The binder, a nanobody, covers a patch of regucalcin from the crayfish Cherax quadricarinatus made of β-strands and the loops beside them. One strand offers its backbone for hydrogen bonding, and nonpolar side chains lie alongside it. All structures and effects on binding described here come from computation, not experiment.

Target sequence: MPDGMTIDIDGNLWVACFFGRQVICVDPKEAKVIRKIAIPSKNVTSVCWGGKDYSTLYVTSGALMTTPEERAAYPSSGGTFAVTGLGTKGTPPVNYKVNLDKLK

Starting nanobody sequence: QVQLQESGGGLVQPGGSLRLSCAASGSLASINEVGWYRQAPGKQREQVATITSGGTTNYADSVKGRFTISRDNAKNTVYLQMNSLKPEDTAVYYCNAEKQRTPYIWDYSWGQGTQVTVSS

In silico complex, binder last:
């Protein structure tokens, strides 16, 4: 499922930074940002793993309320970015949310 | 999906030169923009130079006049010629490609990086 954050196989968090034009990778045990990936779009809204072997980070973005200057500078605003070459991957999406409901 | 492979990094003395190569899988001509980025230890990754499919270039102020980005569509390769290298140019250099796959989906691919070390 798309979400504002997701986890990779190393247990690190990947977080969509809505106003930051980036996705960050956070080590949750150290509470440290360990990577930053610039996304050429005004709003970065969600992240999820997909593609072959779940090694592609899909990043959604928004273009709502963009100015003409912003649209010229970031013409890919509102698009989805298939980010590859990150050196890590996610896990297959399963009925994760449904399974959590069963435990409750 | 574009795969990128950087090469050409190494150890060089101040004032020296290196030429980095970024080889793209598939057709470079179909890639909207390719860029070189760098990340020094303890710093955020920063844009160094970009080149569009139309040949428009952009450079960070810190490298203007010393670095030149170019593309060779026949070899599917983008180059970064780095002259007058300084110790502050020491970093891992990454290639990035931005390609519009559909009106709604952009491929945004990173290479694995190549180390450039400038020291006496």
């Amino acid at each position: 499922m798309p979400d504002g954050m997701t986890i990779d196989i190393d247990g690190n968090l990947w977080v969509a930074c809505f106003f930051g034009r980036q996705v960050i990778c956070v080590d949750p045990k150290e509470a440290k940002v360990i990577r930053k990936i610039a996304i050429p779009s005004k709003n970065v809204t969600s992240v999820c793993w997909g593609g072959k072997d779940y090694s592609t980070l899909y990043v959604t973005s928004g273009a709502l309320m963009t100015t003409p200057e912003e649209r010229a500078a970031y013409p890919s605003s509102g698009g989805t970015f298939a980010v590859t070459g990150l050196g890590t991957k996610g896990t297959p999406p399963v009925n994760y949310k449904v399974n959590l409901d069963k435990l409750k | 999906q574009v795969q990128l492979q950087e090469s050409g990094g190494g150890l060089v003395q101040p004032g020296g030169s290196l030429r980095l190569s970024c080889a793209a899988s598939g057709s470079l001509a179909s890639i909207n923009e390719v860029g070189w980025y760098r990340q020094a230890p303890g710093k955020q990754r920063e844009q160094v130079a970009t080149i569009t499919s139309g040949g428009t270039t952009n450079y960070a102020d810190s490298v203007k006049g010393r670095f030149t980005i170019s593309r060779d569509n026949a070899k599917n390769t983008v180059y970064l010629q780095m002259n007058s290298l300084k110790p502050e140019d020491t970093a891992v250099y990454y290639c990035n490609a931005e390609k519009q796959r559909t009106p709604y989906i952009w491929d945004y691919s990173w290479g694995q990086g190549t180390q450039v070390t400038v020291s006496s």

Residues are numbered sequentially along each chain, with no antibody numbering scheme. At the start, the binder's CDR3 runs along the target's T80–T84 strand, with binder residues Y104, W106, Y108 and framework W110 pairing backbone to backbone as in a β-sheet. The side chains of W106 and Y108 rest against the target's F81, and binder S109 hydrogen-bonds to the target's T84. Each trial modifies the current lead, initially this design, and is compared with it.

## Trial 1: Y108→M

The CDR3 substitution Y108→M is predicted to strengthen binding. Methionine gives up the tyrosine's hydrogen bond to the backbone of target A38 and its contact with I39, but keeps the packing on P40, F81 and V83 and the backbone pairing with A82 and T84. A flexible nonpolar chain may fit this spot more easily than a rigid ring. In the framework, binder Q1 and Q44 gain hydrogen bonds to the target backbone, and binder R45 is no longer close to the like-charged target R35. This variant becomes the current lead.

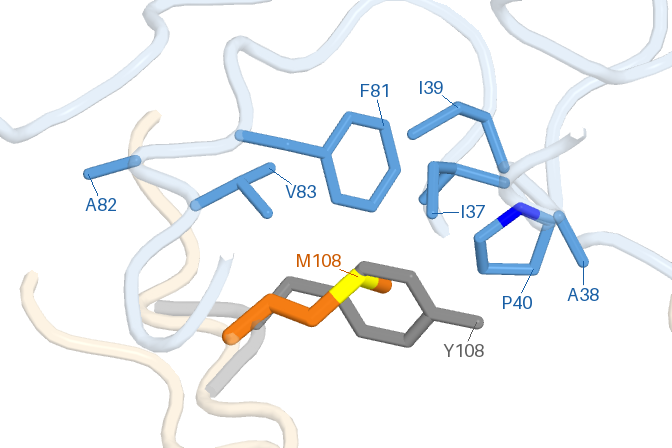
Y108→M beside target P40, F81 and V83, with the old side chain in gray, the new one in orange and target residues in blue. The close-ups each come from a single predicted structure, whose polar contacts are dashed; the text counts only contacts that most of the models share.

## Trial 2: D107→T

With D107→T in CDR3, the modelled interaction gets weaker. Both side chains only graze target A82, so the direct contact explains little. Nearby, binder M108 loses its packing on target P40, and binder R45 again approaches target R35, which suggests that the aspartate may help position the binder.

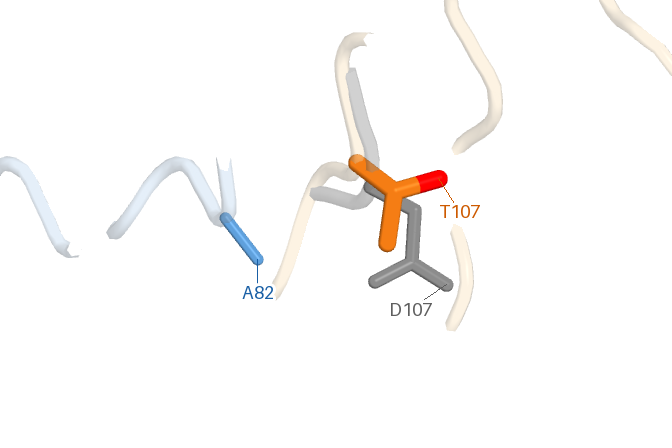
D107→T next to target A82.

## Trial 3: M108→F/S109→N

The CDR3 pair M108→F/S109→N comes out behind in the prediction. In the lead, M108 lies against target P40, F81 and V83, and S109 hydrogen-bonds to target T84. The variant cannot be placed reliably, so its contacts are unknown and neither substitution can be singled out.

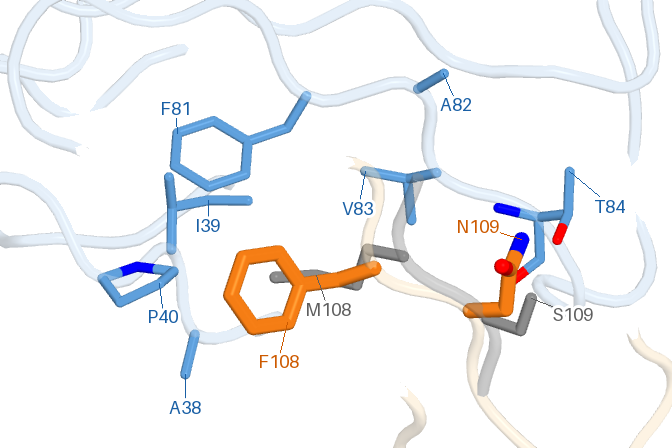
M108→F/S109→N overlaid on the earlier design's pose, near target P40, F81, V83 and T84.

## Trial 4: D107→G

D107→G is predicted to be severely damaging. The aspartate has only a marginal contact with target A82, yet without it the binding position becomes uncertain. Glycine allows much more backbone freedom, which could loosen the stretch of CDR3 that pairs with the target strand.

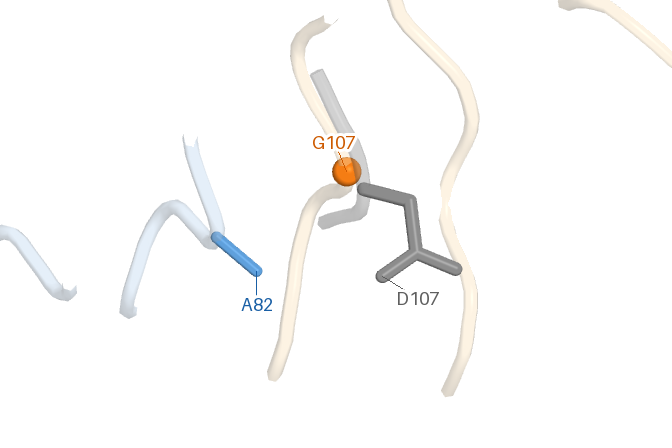
D107→G beside target A82.

## Trial 5: I105→Q

I105→Q, also in CDR3, is predicted to be tolerated, with no clear gain or loss. Glutamine brushes target T80 as lightly as isoleucine does, so a nonpolar side chain seems unnecessary here. Several contacts elsewhere rearrange without net effect, and the current lead keeps I105.

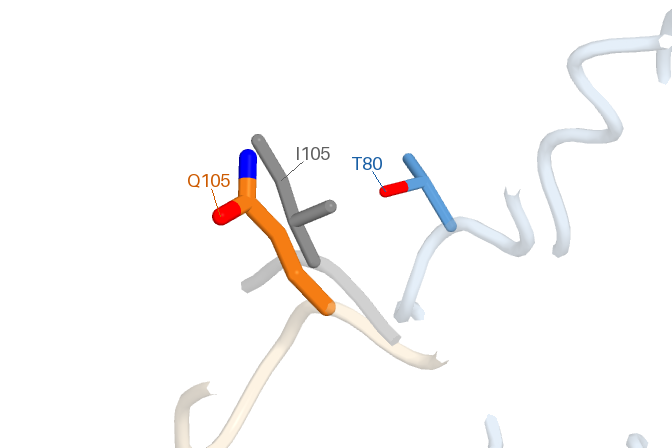
I105→Q next to target T80.

## Trial 6: S109→Y

S109→Y is predicted to weaken binding. It replaces the small side chain that hydrogen-bonds to target T84 with a bulky ring. Crowding or loss of that bond is plausible, but the modelled complex is too uncertain to show either.

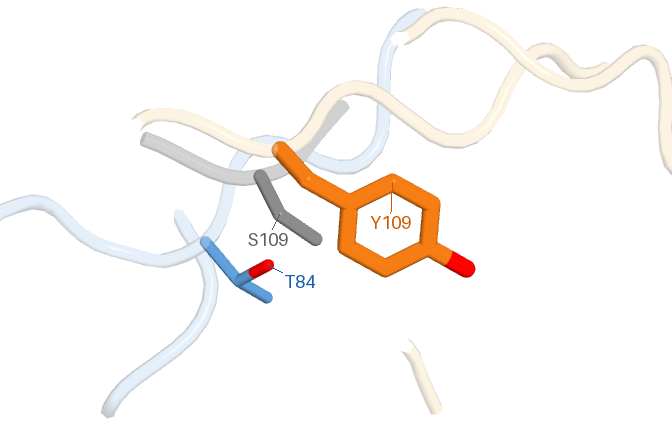
S109→Y beside target T84.

## Trial 7: M108→S/S109→T

With M108→S/S109→T, the modelled interaction gets much weaker, and no dependable pose emerges. Serine is too short to replace the methionine's packing on target P40, F81 and V83, while threonine adds a branch to the residue that bonds with target T84. Lost nonpolar contact is a likely cause, though the two effects are not separated.

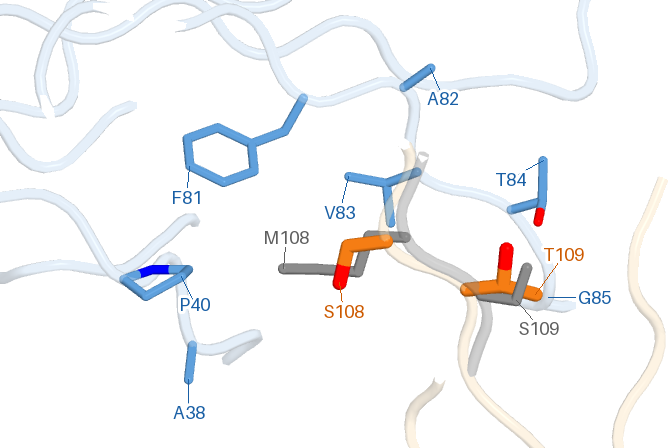
M108→S/S109→T superimposed on the earlier design's pose, near target P40, F81, V83 and T84.

## Trial 8: E98→F/M108→L

The CDR3 pair E98→F/M108→L comes out ahead in the prediction. Where glutamate hardly reaches target P40, phenylalanine packs on both P40 and F81. Leucine keeps the backbone pairing with target A82 and T84 and the contact with V83, but gives up the methionine's contacts with P40 and F81.

The two residues thus appear to share a nonpolar patch that one covered before, and the gain belongs to the pair. It comes even though binder R45 is back near target R35. Both substitutions enter the current lead.

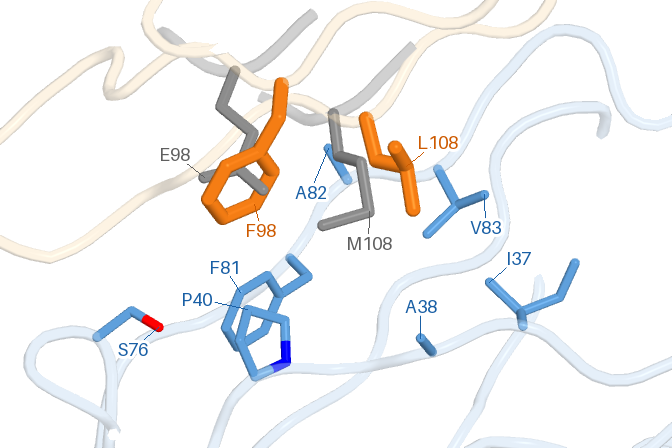
E98→F/M108→L against target P40, F81 and V83.

## Trial 9: F98→E/L108→F

F98→E/L108→F is predicted to weaken binding sharply. The restored glutamate has no lasting contact with the target, while F108 packs on target P40, F81 and V83 and keeps the backbone pairing. The same target residues are touched, so covering them is apparently not enough. A ring may fit better from position 98 than from 108, although both positions change at once.

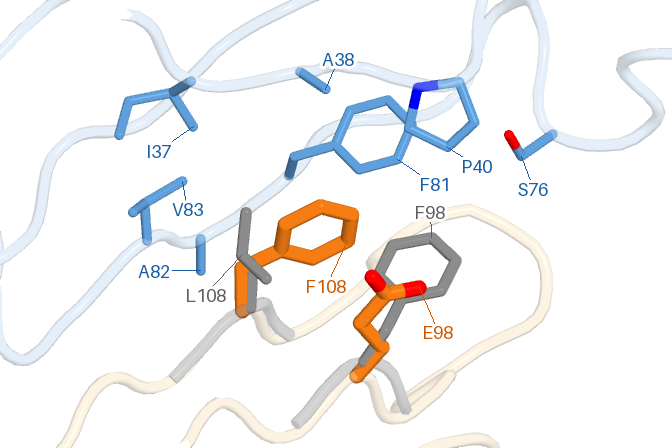
F98→E/L108→F near target P40, F81 and V83.

## Trial 10: Y104→F/L108→Q

The modelled interaction gets weaker with Y104→F/L108→Q in CDR3. Position 104 keeps its backbone bond to target T80, and Q108 still touches target V83 and hydrogen-bonds with A82 and T84. However, the binder shifts, and its S109 and Q1 lose their respective hydrogen bond and packing with target T84. A polar amide in a nonpolar spot is the likelier cause, though it is not tested alone.

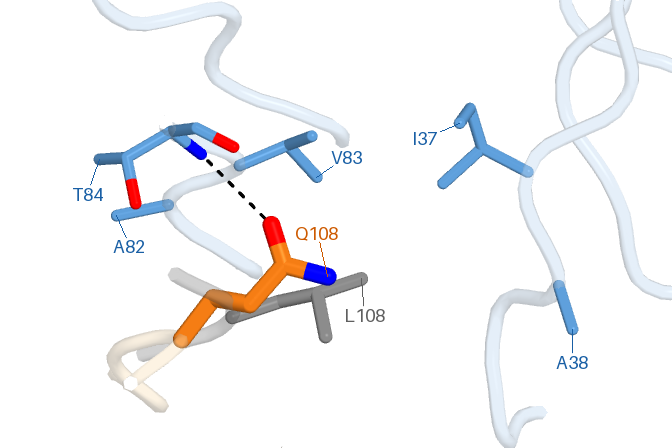
L108→Q, one of the two substitutions, beside target A82, V83 and T84.

## Trial 11: W106→Y

W106→Y in CDR3 is predicted to be advantageous. Tyrosine retains the tryptophan's packing on target S76 and F81 and its backbone bonds to T80 and A82, and adds contact with G79. The smaller ring may settle more closely against this target loop, where glycine leaves the backbone accessible. The current lead now carries F98, Y106 and L108.

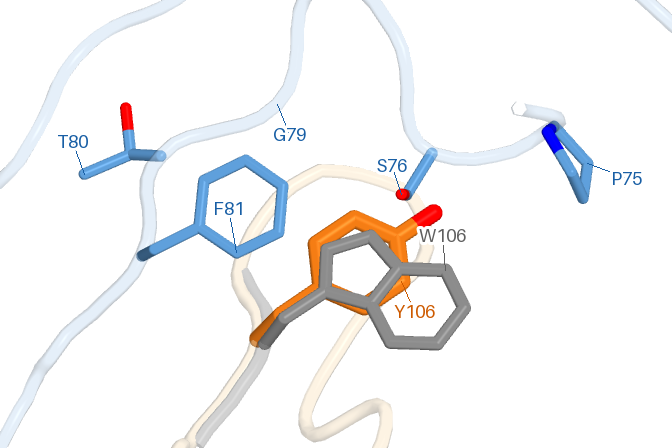
W106→Y among target S76, G79 and F81.

## Trial 12: L108→F/S109→N

L108→F/S109→N falls far behind in the prediction. F108 adds contact with target P40 while keeping V83 and the backbone pairing, and N109 still hydrogen-bonds to target T84. Binder Q1, however, loses its hydrogen bonds to target A82 and T84. These contacts hardly account for so large a drop. One possibility is that the larger side chains fit poorly, especially with binder F98 already on P40.

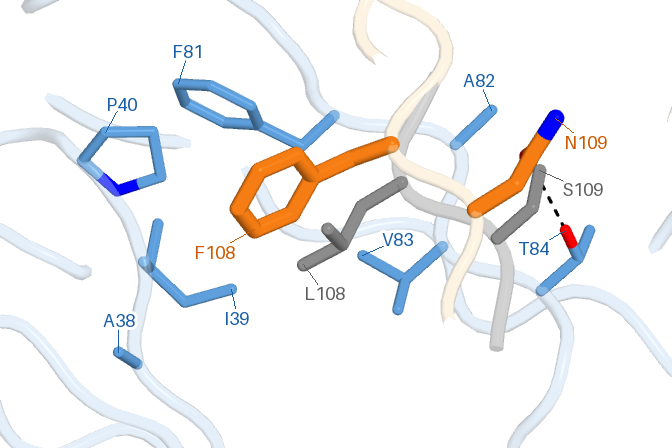
L108→F/S109→N near target P40, V83 and T84.

## Trial 13: E33→N

In CDR1, E33→N is predicted to weaken binding. Neither residue makes a consistent contact with the target, so the interface offers no explanation. Removing the charge may have an indirect effect within the nanobody.

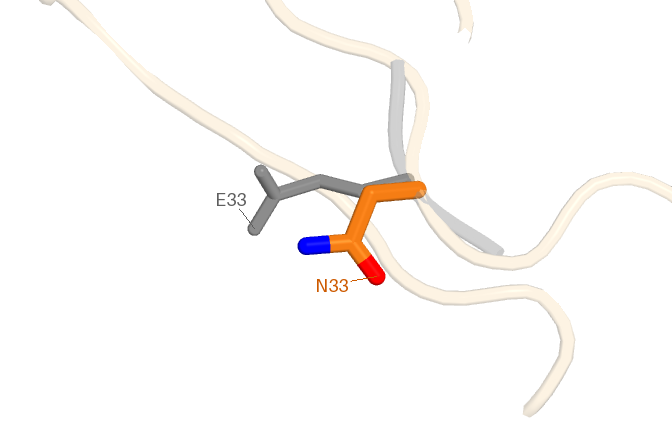
E33→N, with no target residue close enough to draw.

## Trial 14: I105→T

I105→T makes the modelled interaction much weaker and leaves the binder's placement in doubt. The isoleucine's faint contact with target T80 does not explain this. Since glutamine is tolerated in trial 5, polarity alone is an unlikely cause, and the shorter side chain may instead support the loop less well.

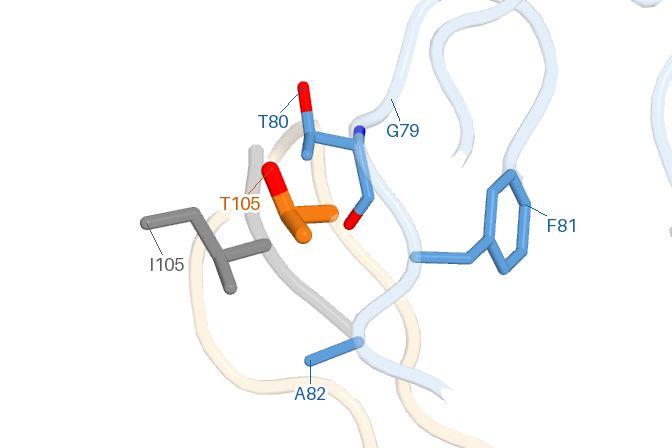
I105→T overlaid on the earlier design's pose, near target T80 and F81.

## Trial 15: Y106→H

Y106→H comes out behind in the prediction. Histidine keeps the packing on target S76, G79 and F81 and the backbone pairing, and even adds a hydrogen bond to the S76 backbone. Binder Q44 also gains one to target K36. Extra hydrogen bonds evidently need not help, and the smaller, more polar ring may cover this surface less well. Tyrosine, intermediate in size between histidine and tryptophan, remains in the lead.

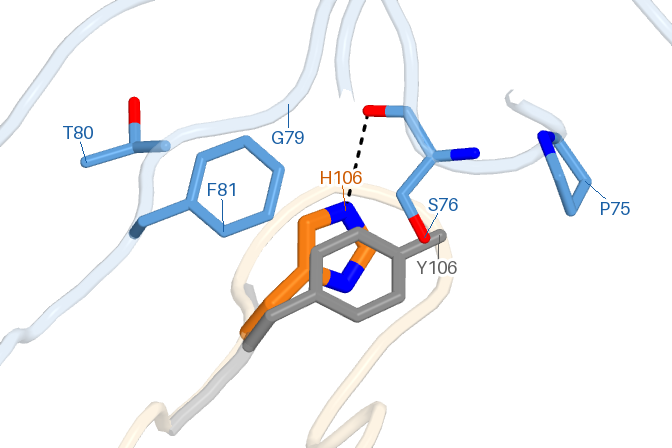
Y106→H among target S76, G79 and F81.

## Trial 16: T52→E/K99→R

T52→E/K99→R, in CDR2 and CDR3 respectively, leaves predicted binding about the same. Neither position holds a contact with the target before or after. Binder Q1 loses its hydrogen bonds to target A82 and T84 at no evident cost, so their loss probably does not explain trial 12 either. The pair is not carried forward.

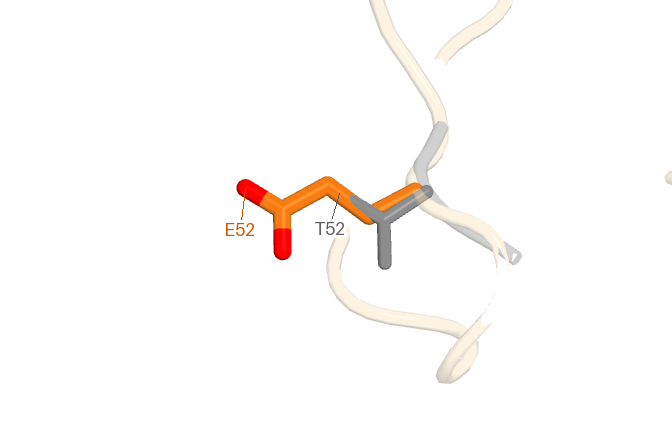
T52→E, one of the two substitutions, with no target residue near enough to show.

## Trial 17: D107→N

D107→N is predicted to be damaging. Asparagine has nearly the shape of aspartate and skims target A82 in the same way, but lacks the negative charge. Together with the threonine and glycine results, this suggests a role for the carboxylate, perhaps in organizing CDR3, that the target contacts do not reveal.

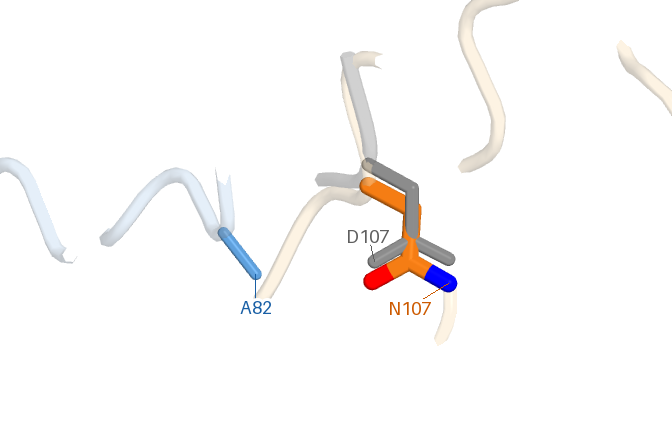
D107→N beside target A82.

## Trial 18: R101→V/L108→K

With R101→V/L108→K in CDR3, the modelled interaction gets far weaker, and the variant has no trustworthy pose. In the lead, R101 only just reaches target A82, whereas L108 packs on target V83. Placing a charge on that nonpolar surface could be costly, but removing the arginine may also contribute.

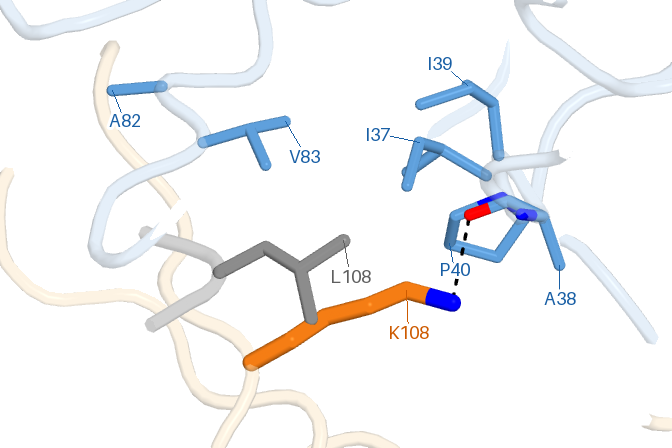
L108→K, one of the two substitutions, near target P40, A82 and V83.

## Trial 19: Y104→I

Y104→I is predicted to be tolerated, leaving the interaction essentially unchanged. Both residues bond to target T80 through the backbone, which seems to make the aromatic ring dispensable. The current lead keeps Y104.

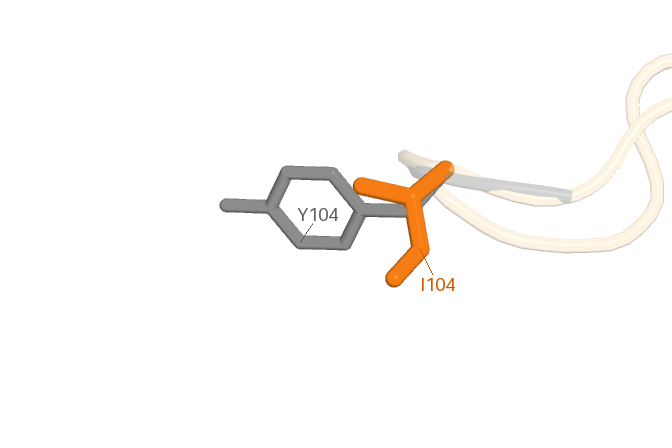
Y104→I, with no target residue close enough to be drawn.

## The final design and the target's preferences

The best design overall is the lead from trial 11, which differs from the start by E98→F/W106→Y/Y108→L. It is predicted to bind much more strongly than the starting nanobody, and its interface is modelled with confidence.

Final sequence: QVQLQESGGGLVQPGGSLRLSCAASGSLASINEVGWYRQAPGKQREQVATITSGGTTNYADSVKGRFTISRDNAKNTVYLQMNSLKPEDTAVYYCNAFKQRTPYIYDLSWGQGTQVTVSS

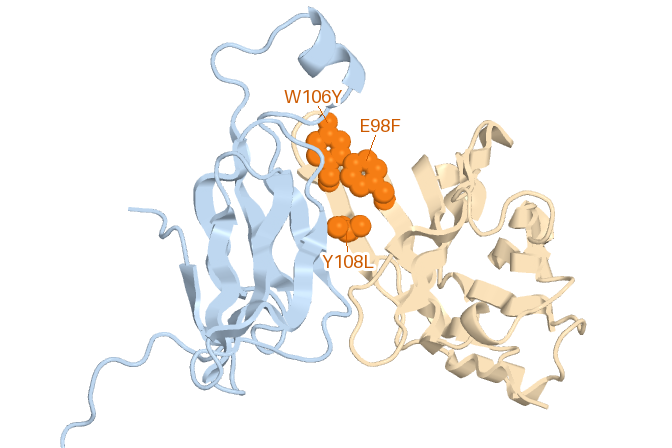
The final complex, with the target in pale blue, the binder in pale orange and side chains that differ from the start as orange spheres.

The predictions favor a binder that pairs its backbone with target T80, A82 and T84, here through positions 104, 106, 108 and 110, and covers the adjoining nonpolar surface. The favored combination is phenylalanine at 98 on target P40 and F81 with leucine at 108 on V83. Tyrosine is the preferred ring at 106, against target S76, G79 and F81, and serine suits 109, beside T84. Position 104 accepts isoleucine as well as tyrosine.

The predictions argue against phenylalanine and polar or charged residues at 108, although these appear only alongside other substitutions. They also disfavor tyrosine at 109, histidine at 106, threonine at 105 and asparagine at 33. Aspartate is best kept at 107, where every replacement tried weakens predicted binding despite its slight contact with the target.